# Nanobody replacements at the surface of a thioredoxin family protein

The target was a thioredoxin family protein from *Chitinimonas*.

Target sequence, possibly a single domain: MTERVLLTLFGREYCGLCQQMREELHLLAPDLNLDVIWFDIDDDDAVEARYTEMVPVLTGLGDEVICFYHLDRYKLEAYLARQSLG

Starting nanobody, with each chain numbered sequentially: QVQLVESGGGLVQAGGSLRLSCTASGRPVSIYRWAWFRQAPGKEREFLATVFVSPGEPYYMDSVKGRFTISRDKGKNTVYLQMDSLKPEDTAVYYCTAIDIGTGSSSYWGQGTQVTVSS

Predicted complex (target, then binder):
């Protein structure tokens, strides 16, 4: 198996947009070879302070923001293309 | 400004073990995530493992799961990588990273430490 691309999704359990993006990523992960770590921002005061107005936030390695609020498949695929050139 | 210093690399025989350390120093920042990567000559950088400061459950890539263990020392701003059952394929420069939320999505990287596994 080739190396999967690791993403992090910051959000809250009671946040509807967060759960929508989480499910969309779950459905895309097999085809795009993704592993998505879920981070509940309420678990860390500094992370909560940074992202409370932005959730859901999808980030790549080094916490580069790919998109927020709604999944942007174009930006996601552009990010993934840069990783393969790496 | 945060500086990361890796240590613990070296030459080891296949089947052996090494423990890498990475310590952050400099002004206080809101580090919320640590990670280990490696890069072998002529290959792409490979993510290995990560741990969030809170909660402390680590995540591992399949290539190292069960053999490598990431851990941290809250009191010393230090992350570790215990590497057991080493294989020649683990030969690489190993890098730690720390991700700071307080200055934006900034990542800090160490200079790396060489691990060489002989057959």
């Amino acid at each position: 198996m080739t190396e999967r691309v690791l993403l992090t999704l910051f959000g809250r359990e009671y946040c509807g947009l967060c759960q929508q993006m989480r499910e969309e990523l779950h459905l895309l992960a097999p085809d795009l070879n993704l592993d998505v770590i879920w981070f509940d921002i309420d678990d860390d005061d500094a992370v909560e302070a940074r992202y409370t107005e932005m959730v859901p936030v999808l980030t790549g390695l080094g916490d580069e923001v790919i998109c927020f609020y709604h999944l942007d498949r174009y930006k996601l695929e552009a990010y993934l293309a840069r990783q393969s050139l790496g | 400004q945060v500086q990361l210093v890796e240590s613990g690399g070296g030459l080891v025989q296949a089947g052996g073990s090494l423990r890498l350390s990475c310590t952050a120093s400099g002004r206080p920042v809101s580090i919320y995530r640590w990670a280990w990567f490696r890069q072998a000559p002529g290959k792409e950088r490979e993510f290995l493992a990560t741990v969030f400061v809170s909660p402390g459950e680590p995540y591992y890539m399949d290539s190292v799961k069960g053999r490598f263990t990431i851990s941290r020392d809250k009191g010393k701003n230090t992350v570790y990588l215990q590497m057991d059952s080493l294989k020649p394929e683990d030969t690489a420069v190993y890098y730690c990273t720390a991700i700071d939320i307080g200055t934006g999505s900034s990542s800090y990287w160490g200079q790396g430490t060489q691990v060489t596994v002989s057959s």

None of these binders was made or assayed, and all structures and effects on binding are computed predictions.

## CDR2 and the target's strands

Round 1 put arginine in place of the binder's Tyr59, in CDR2, and predicted affinity was lower. The tyrosine had rested against target Leu6, Asp35 and Ile37 and formed a hydrogen bond with Asp35. Arginine could in principle pair with that aspartate, but the variant could not be placed reliably on the target. A flexible, charged chain was probably a poor substitute for a ring covering nonpolar strand residues. The starting design remained the running best.

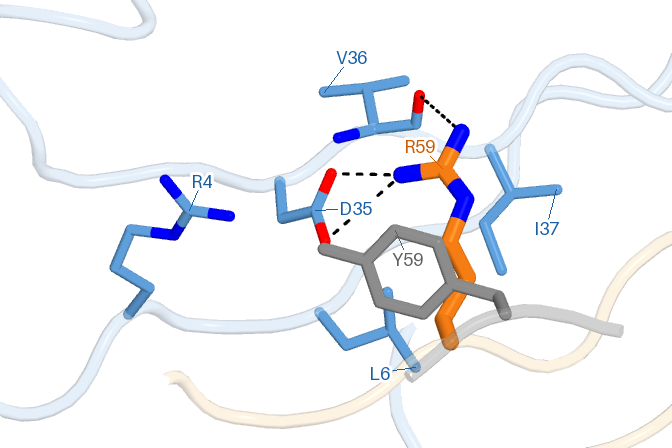
Arginine in place of binder Tyr59 near target Leu6, Asp35 and Ile37, with the old side chain gray, the new one orange and target residues blue, as in all close-ups. Each close-up shows one of several predicted models, with close polar atoms joined by dashes; the text goes by what most predictions agree on, which may be fewer bonds.

In round 2, proline in place of the binder's Phe52, also in CDR2, was predicted to impair binding and was not kept. The phenylalanine had lain against target Ile37 and Phe39. With proline, the binding geometry was uncertain, plausibly because its small ring could not cover this hydrophobic patch and also constrained the backbone.

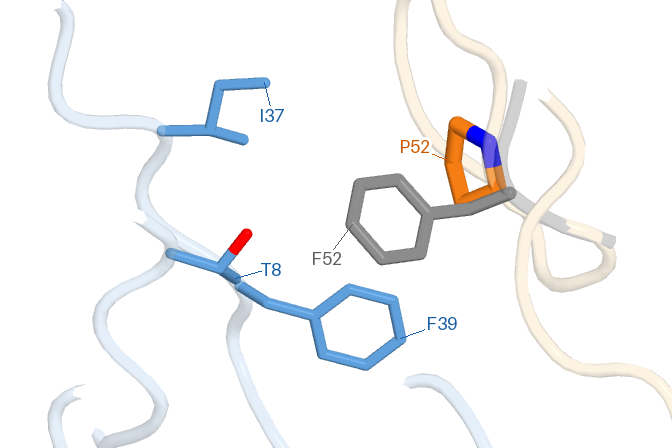
Proline in place of binder Phe52, with target Thr8, Ile37 and Phe39.

## CDR1, CDR3 and the surface around target Asp63

Histidine in place of the binder's CDR3 residue Ser105, in round 3, underperformed in silico. The serine had sat against target Asp63, whereas no dependable complex emerged with histidine. The site may have had too little room for a ring, and serine was retained.

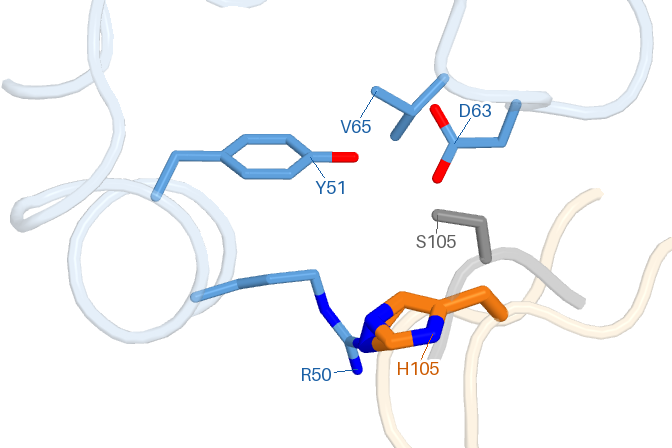
Histidine in place of binder Ser105, beside target Arg50, Tyr51, Asp63 and Val65.

Round 4 combined serine in place of Tyr32 in the binder's CDR1 with tyrosine in place of Thr50 in CDR2. The pair was expected to hurt and was dropped. Tyr32 had contacted target Phe10 and Val47 and hydrogen-bonded to Asp63, while Thr50 only grazed Leu6 and Ile37. The variant's orientation was unresolved. Loss of the ring at 32 or crowding at 50 could each have been responsible.

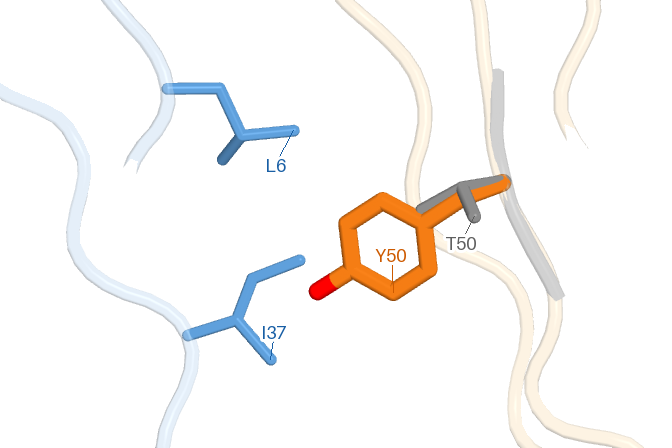
Tyrosine in place of binder Thr50 near target Leu6 and Ile37, with the variant superimposed on the earlier design's pose.

Round 5 introduced tyrosine in place of Phe52 and arginine in place of Ser105 in the binder, a combination predicted to be deleterious. No trustworthy model showed what became of the original contacts with target Ile37, Phe39 and Asp63. The added hydroxyl may have been awkward in a nonpolar patch, or arginine, like histidine, too large at 105. The two effects were not separable, and neither replacement was kept.

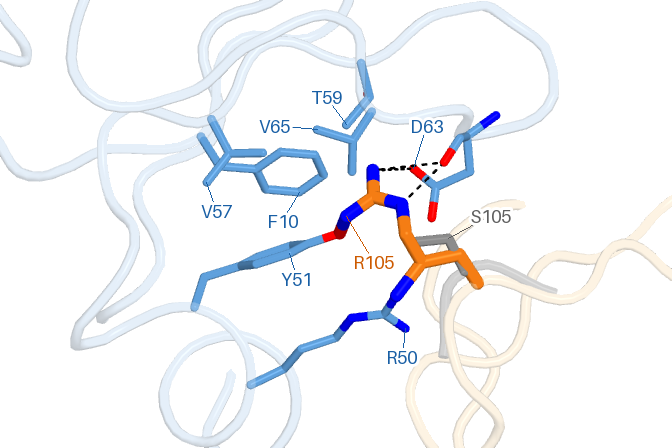
Arginine in place of binder Ser105, with target residues including Arg50, Tyr51 and Asp63.

With arginine in place of the binder's Ile99, in round 6, predicted affinity was lower than for the running best. This CDR3 isoleucine had fitted against target Gly62 and Asp63. Despite the prospect of a salt bridge to the aspartate, the arginine variant had no well-defined binding mode. A compact, nonpolar side chain seemed better suited to the position, and isoleucine stayed.

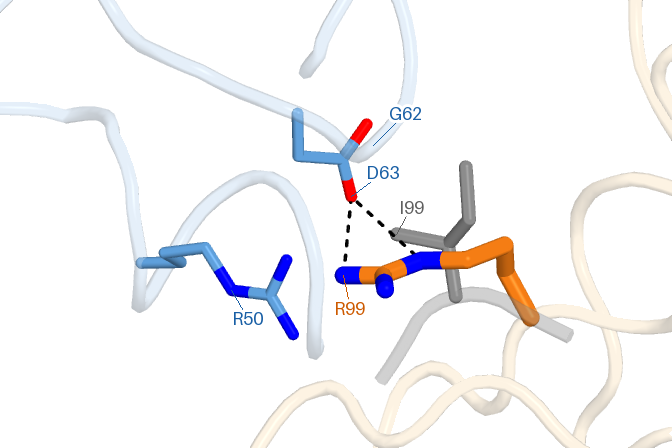
Arginine in place of binder Ile99, near target Arg50, Gly62 and Asp63.

Round 7 changed adjacent CDR1 residues of the binder, with arginine in place of Tyr32 and phenylalanine in place of Arg33. The variant underperformed in silico and was set aside. It gave up both the ring that met target Phe10 and Val47 and the arginine that hydrogen-bonded to Thr8, a bond that a phenylalanine side chain cannot make. Its placement was too uncertain to identify any new contacts, and either loss might have mattered.

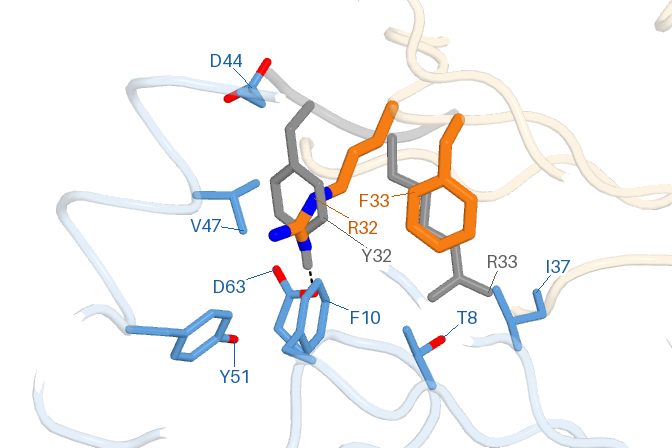
Arginine in place of binder Tyr32 and phenylalanine in place of Arg33, with target residues including Thr8, Phe10, Val47 and Asp63.

In round 8, arginine in place of the binder's Gly104, in CDR3, was expected to hurt. The glycine had only brushed target Arg50, yet the replacement left the complex poorly determined. Bringing a second positive charge toward that helix residue may have caused repulsion. Glycine was retained.

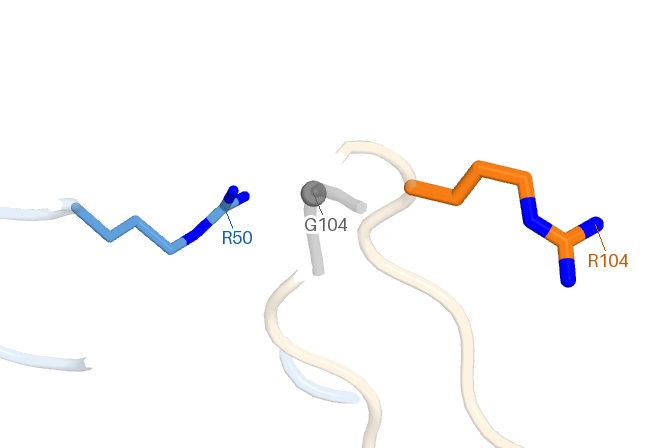
Arginine in place of binder Gly104, next to target Arg50.

Round 9 paired tryptophan in place of the binder's Tyr32 with tyrosine in place of Ser107 in CDR3, and was predicted to impair binding. Ser107 had made only marginal contact with target Gly62, whereas Tyr32 engaged Phe10, Val47 and Asp63. Both replacements added bulk, so either might have caused crowding, although no reliable arrangement was available to show it. The running best was still the starting design.

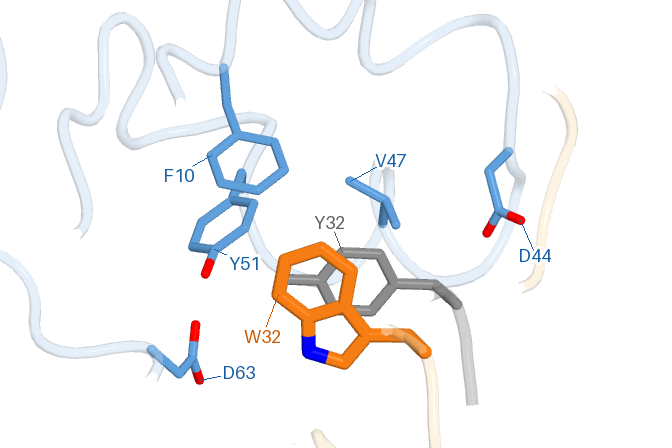
Tryptophan in place of binder Tyr32, among target Phe10, Asp44, Val47, Tyr51 and Asp63.

## CDR2 and the neighboring loops

Leucine in place of the binder's Tyr59, in round 10, was predicted to be deleterious and was not adopted. Leucine could offer a nonpolar surface to target Leu6 and Ile37 but no hydrogen bond to Asp35, and the variant did not settle convincingly on the target. Taken with the arginine result, this suggested that the site favored tyrosine's combination of a flat ring and a polar tip.

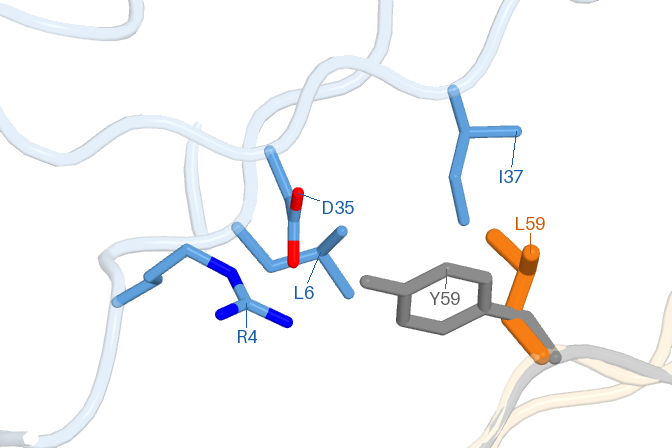
Leucine in place of binder Tyr59 near target Arg4, Leu6, Asp35 and Ile37, with the variant superimposed on the earlier design's pose.

Round 11 altered each of the binder's CDRs, with histidine in place of Tyr32, asparagine in place of Pro55 and tyrosine in place of Thr103. Predicted affinity was higher, and this variant became the running best. His32 preserved the packing against target Phe10 and Val47 and the hydrogen bond to Asp63, consistent with a smaller polar ring being sufficient there. Asn55 lightly touched target Phe39 as well as Asp43, which the proline had also skimmed. Neither residue at 103 made a lasting contact, and framework Glu44 of the binder lost its contact with target Gly86. These differences did not clearly explain the gain, and no single replacement could be credited.

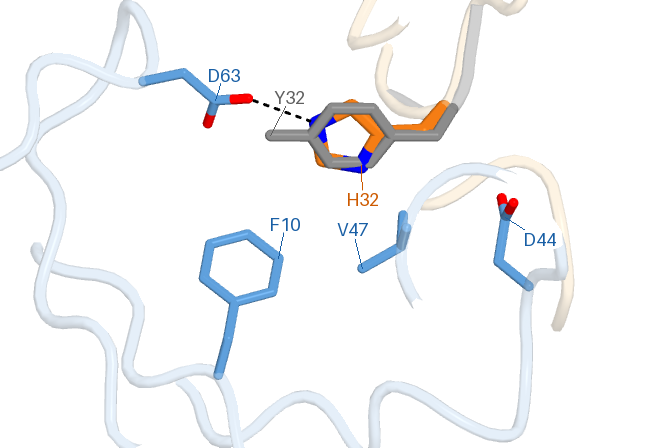
Histidine in place of binder Tyr32, with target Phe10, Asp44, Val47 and Asp63.

In round 12, glutamine in place of the binder's CDR2 residue Glu57 was predicted to improve binding and was carried forward. The glutamate had no persistent partner, while glutamine came into light contact with target Ile37 and Trp38. Removing a negative charge may have helped near a surface bearing several aspartates. The amide also offered a hydrogen-bond donor that glutamate lacked.

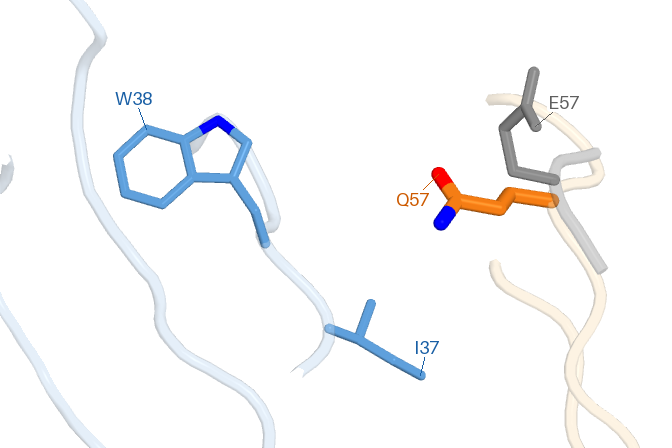
Glutamine in place of binder Glu57, beside target Ile37 and Trp38.

Round 13 put glycine in place of the binder's Ser54, in CDR2, and predicted affinity was much higher. In the running best, the serine had pressed against target Asp44; glycine instead formed a backbone hydrogen bond with that residue. Binder Phe52 also gained contact with target Thr8, and binder Asn55 now packed against Asp43. Removing the side chain probably let the loop sit closer or adopt a more favorable turn, benefiting its neighbors too. This design became the running best.

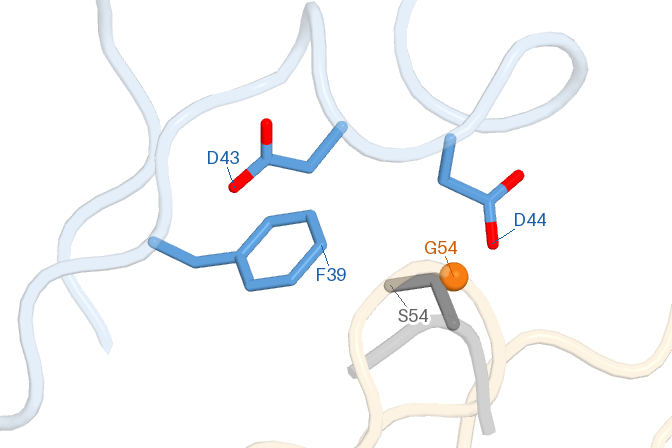
Glycine in place of binder Ser54, near target Phe39, Asp43 and Asp44.

## CDR3 and the helical side of the site

Round 14 placed three replacements in the binder: isoleucine in place of Asn55, valine in place of Ile101 and threonine in place of Ser105. The variant underperformed in silico by a wide margin and was discarded. Asn55 had hydrogen-bonded to target Asp43, which an isoleucine side chain cannot do. Ile101, in CDR3, had nestled against helix residues Ala46, Val47, Arg50 and Tyr51, a surface that the shorter valine might fill less well. Ser105 had by then only glancing contact with Tyr51 and Asp63. No credible complex was obtained, and the loss could not be apportioned among the replacements.

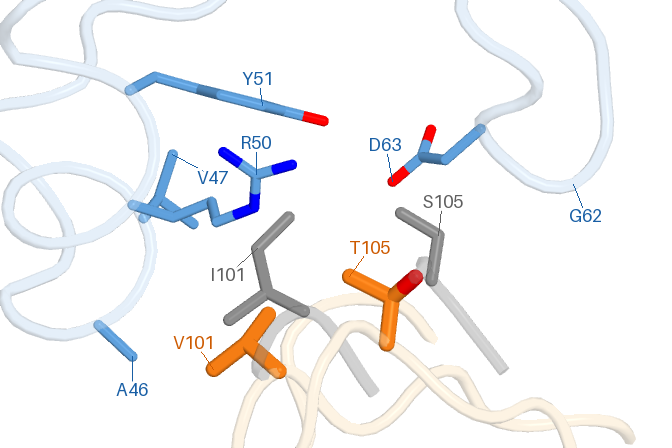
Valine in place of binder Ile101 and threonine in place of Ser105, superimposed on the earlier design's pose, with target residues including Val47, Arg50, Tyr51 and Asp63.

Glutamate in place of the binder's Gly104, in round 15, was predicted to be neutral, leaving the running best unchanged. Neither residue held a steady contact with the target, although binder Asn55 gained packing against target Phe39. Tolerance of glutamate suggested that charge, more than size, had counted against arginine here, though the two were tried in different backgrounds.

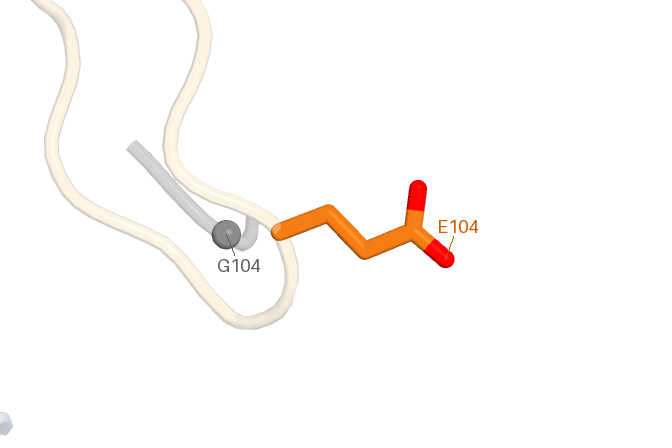
Glutamate in place of binder Gly104, with no target residue near enough to be drawn.

Round 16 combined valine in place of Ser106 with asparagine in place of Ser107 in the binder's CDR3. The pair was predicted to be beneficial, and both were kept. Position 106 stayed clear of the target, and asparagine skimmed target Gly62 just as serine had. The contacts therefore did not account for the improvement.

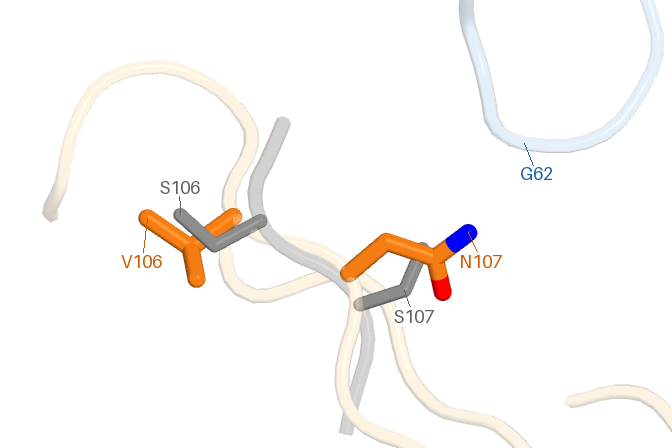
Asparagine in place of binder Ser107 and valine in place of Ser106, with target Gly62.

## The whole complex

The round 16 design was the best overall, with predicted affinity far higher than at the start and a confidently modelled interface. It carried the new binder residues His32, Gly54, Asn55, Gln57, Tyr103, Val106 and Asn107.

Final nanobody sequence: QVQLVESGGGLVQAGGSLRLSCTASGRPVSIHRWAWFRQAPGKEREFLATVFVGNGQPYYMDSVKGRFTISRDKGKNTVYLQMDSLKPEDTAVYYCTAIDIGYGSVNYWGQGTQVTVSS

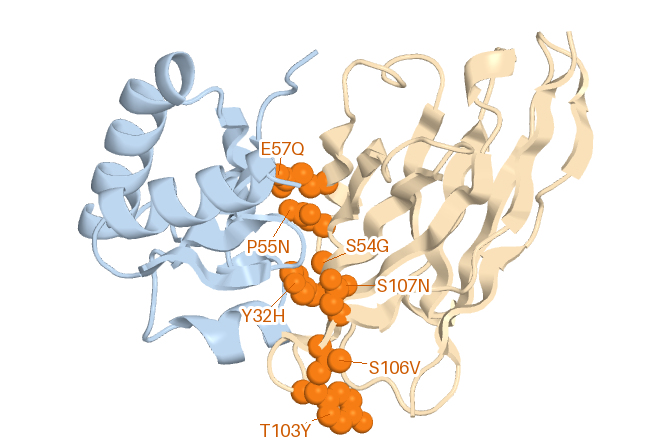
The final complex, with the target pale blue, the binder pale orange and side chains that differ from the start shown as orange spheres.

## What the target wants from a binder

On the target's strands, the predictions favored aromatic cover with well-placed polar groups. Binder Phe52 lay across target Thr8, Phe10, Ile37 and Phe39, and Tyr59 covered Leu6 and Ile37 while hydrogen-bonding to Asp35. A modest polar ring at binder position 32 met Phe10 and Val47 and bonded to Asp63. Binder Arg33 also engaged Asp63, through a salt bridge, and hydrogen-bonded to Thr8. In the framework, which was never varied, Phe37 and Phe47 covered target Leu61, and Asp62 paired with target Arg4.

Along CDR2, the models preferred glycine at 54, with its backbone bonded to target Asp44, and a neutral amide at 57, which in the final model bonded to the backbone of Trp38. Asn55 supplied a hydrogen bond to Asp43. In CDR3, the favored designs kept isoleucine at 99, against target Gly62 and Asp63, and at 101, against the helix from Ala46 to Tyr51.

The predictions argued against arginine at binder positions 59, 99 and 104, leucine at 59, proline at 52 and, less decisively, side chains larger than serine at 105. A nearby target aspartate was not enough to justify a positive charge. They favored keeping the existing hydrophobic contacts and adjusting the residues around them.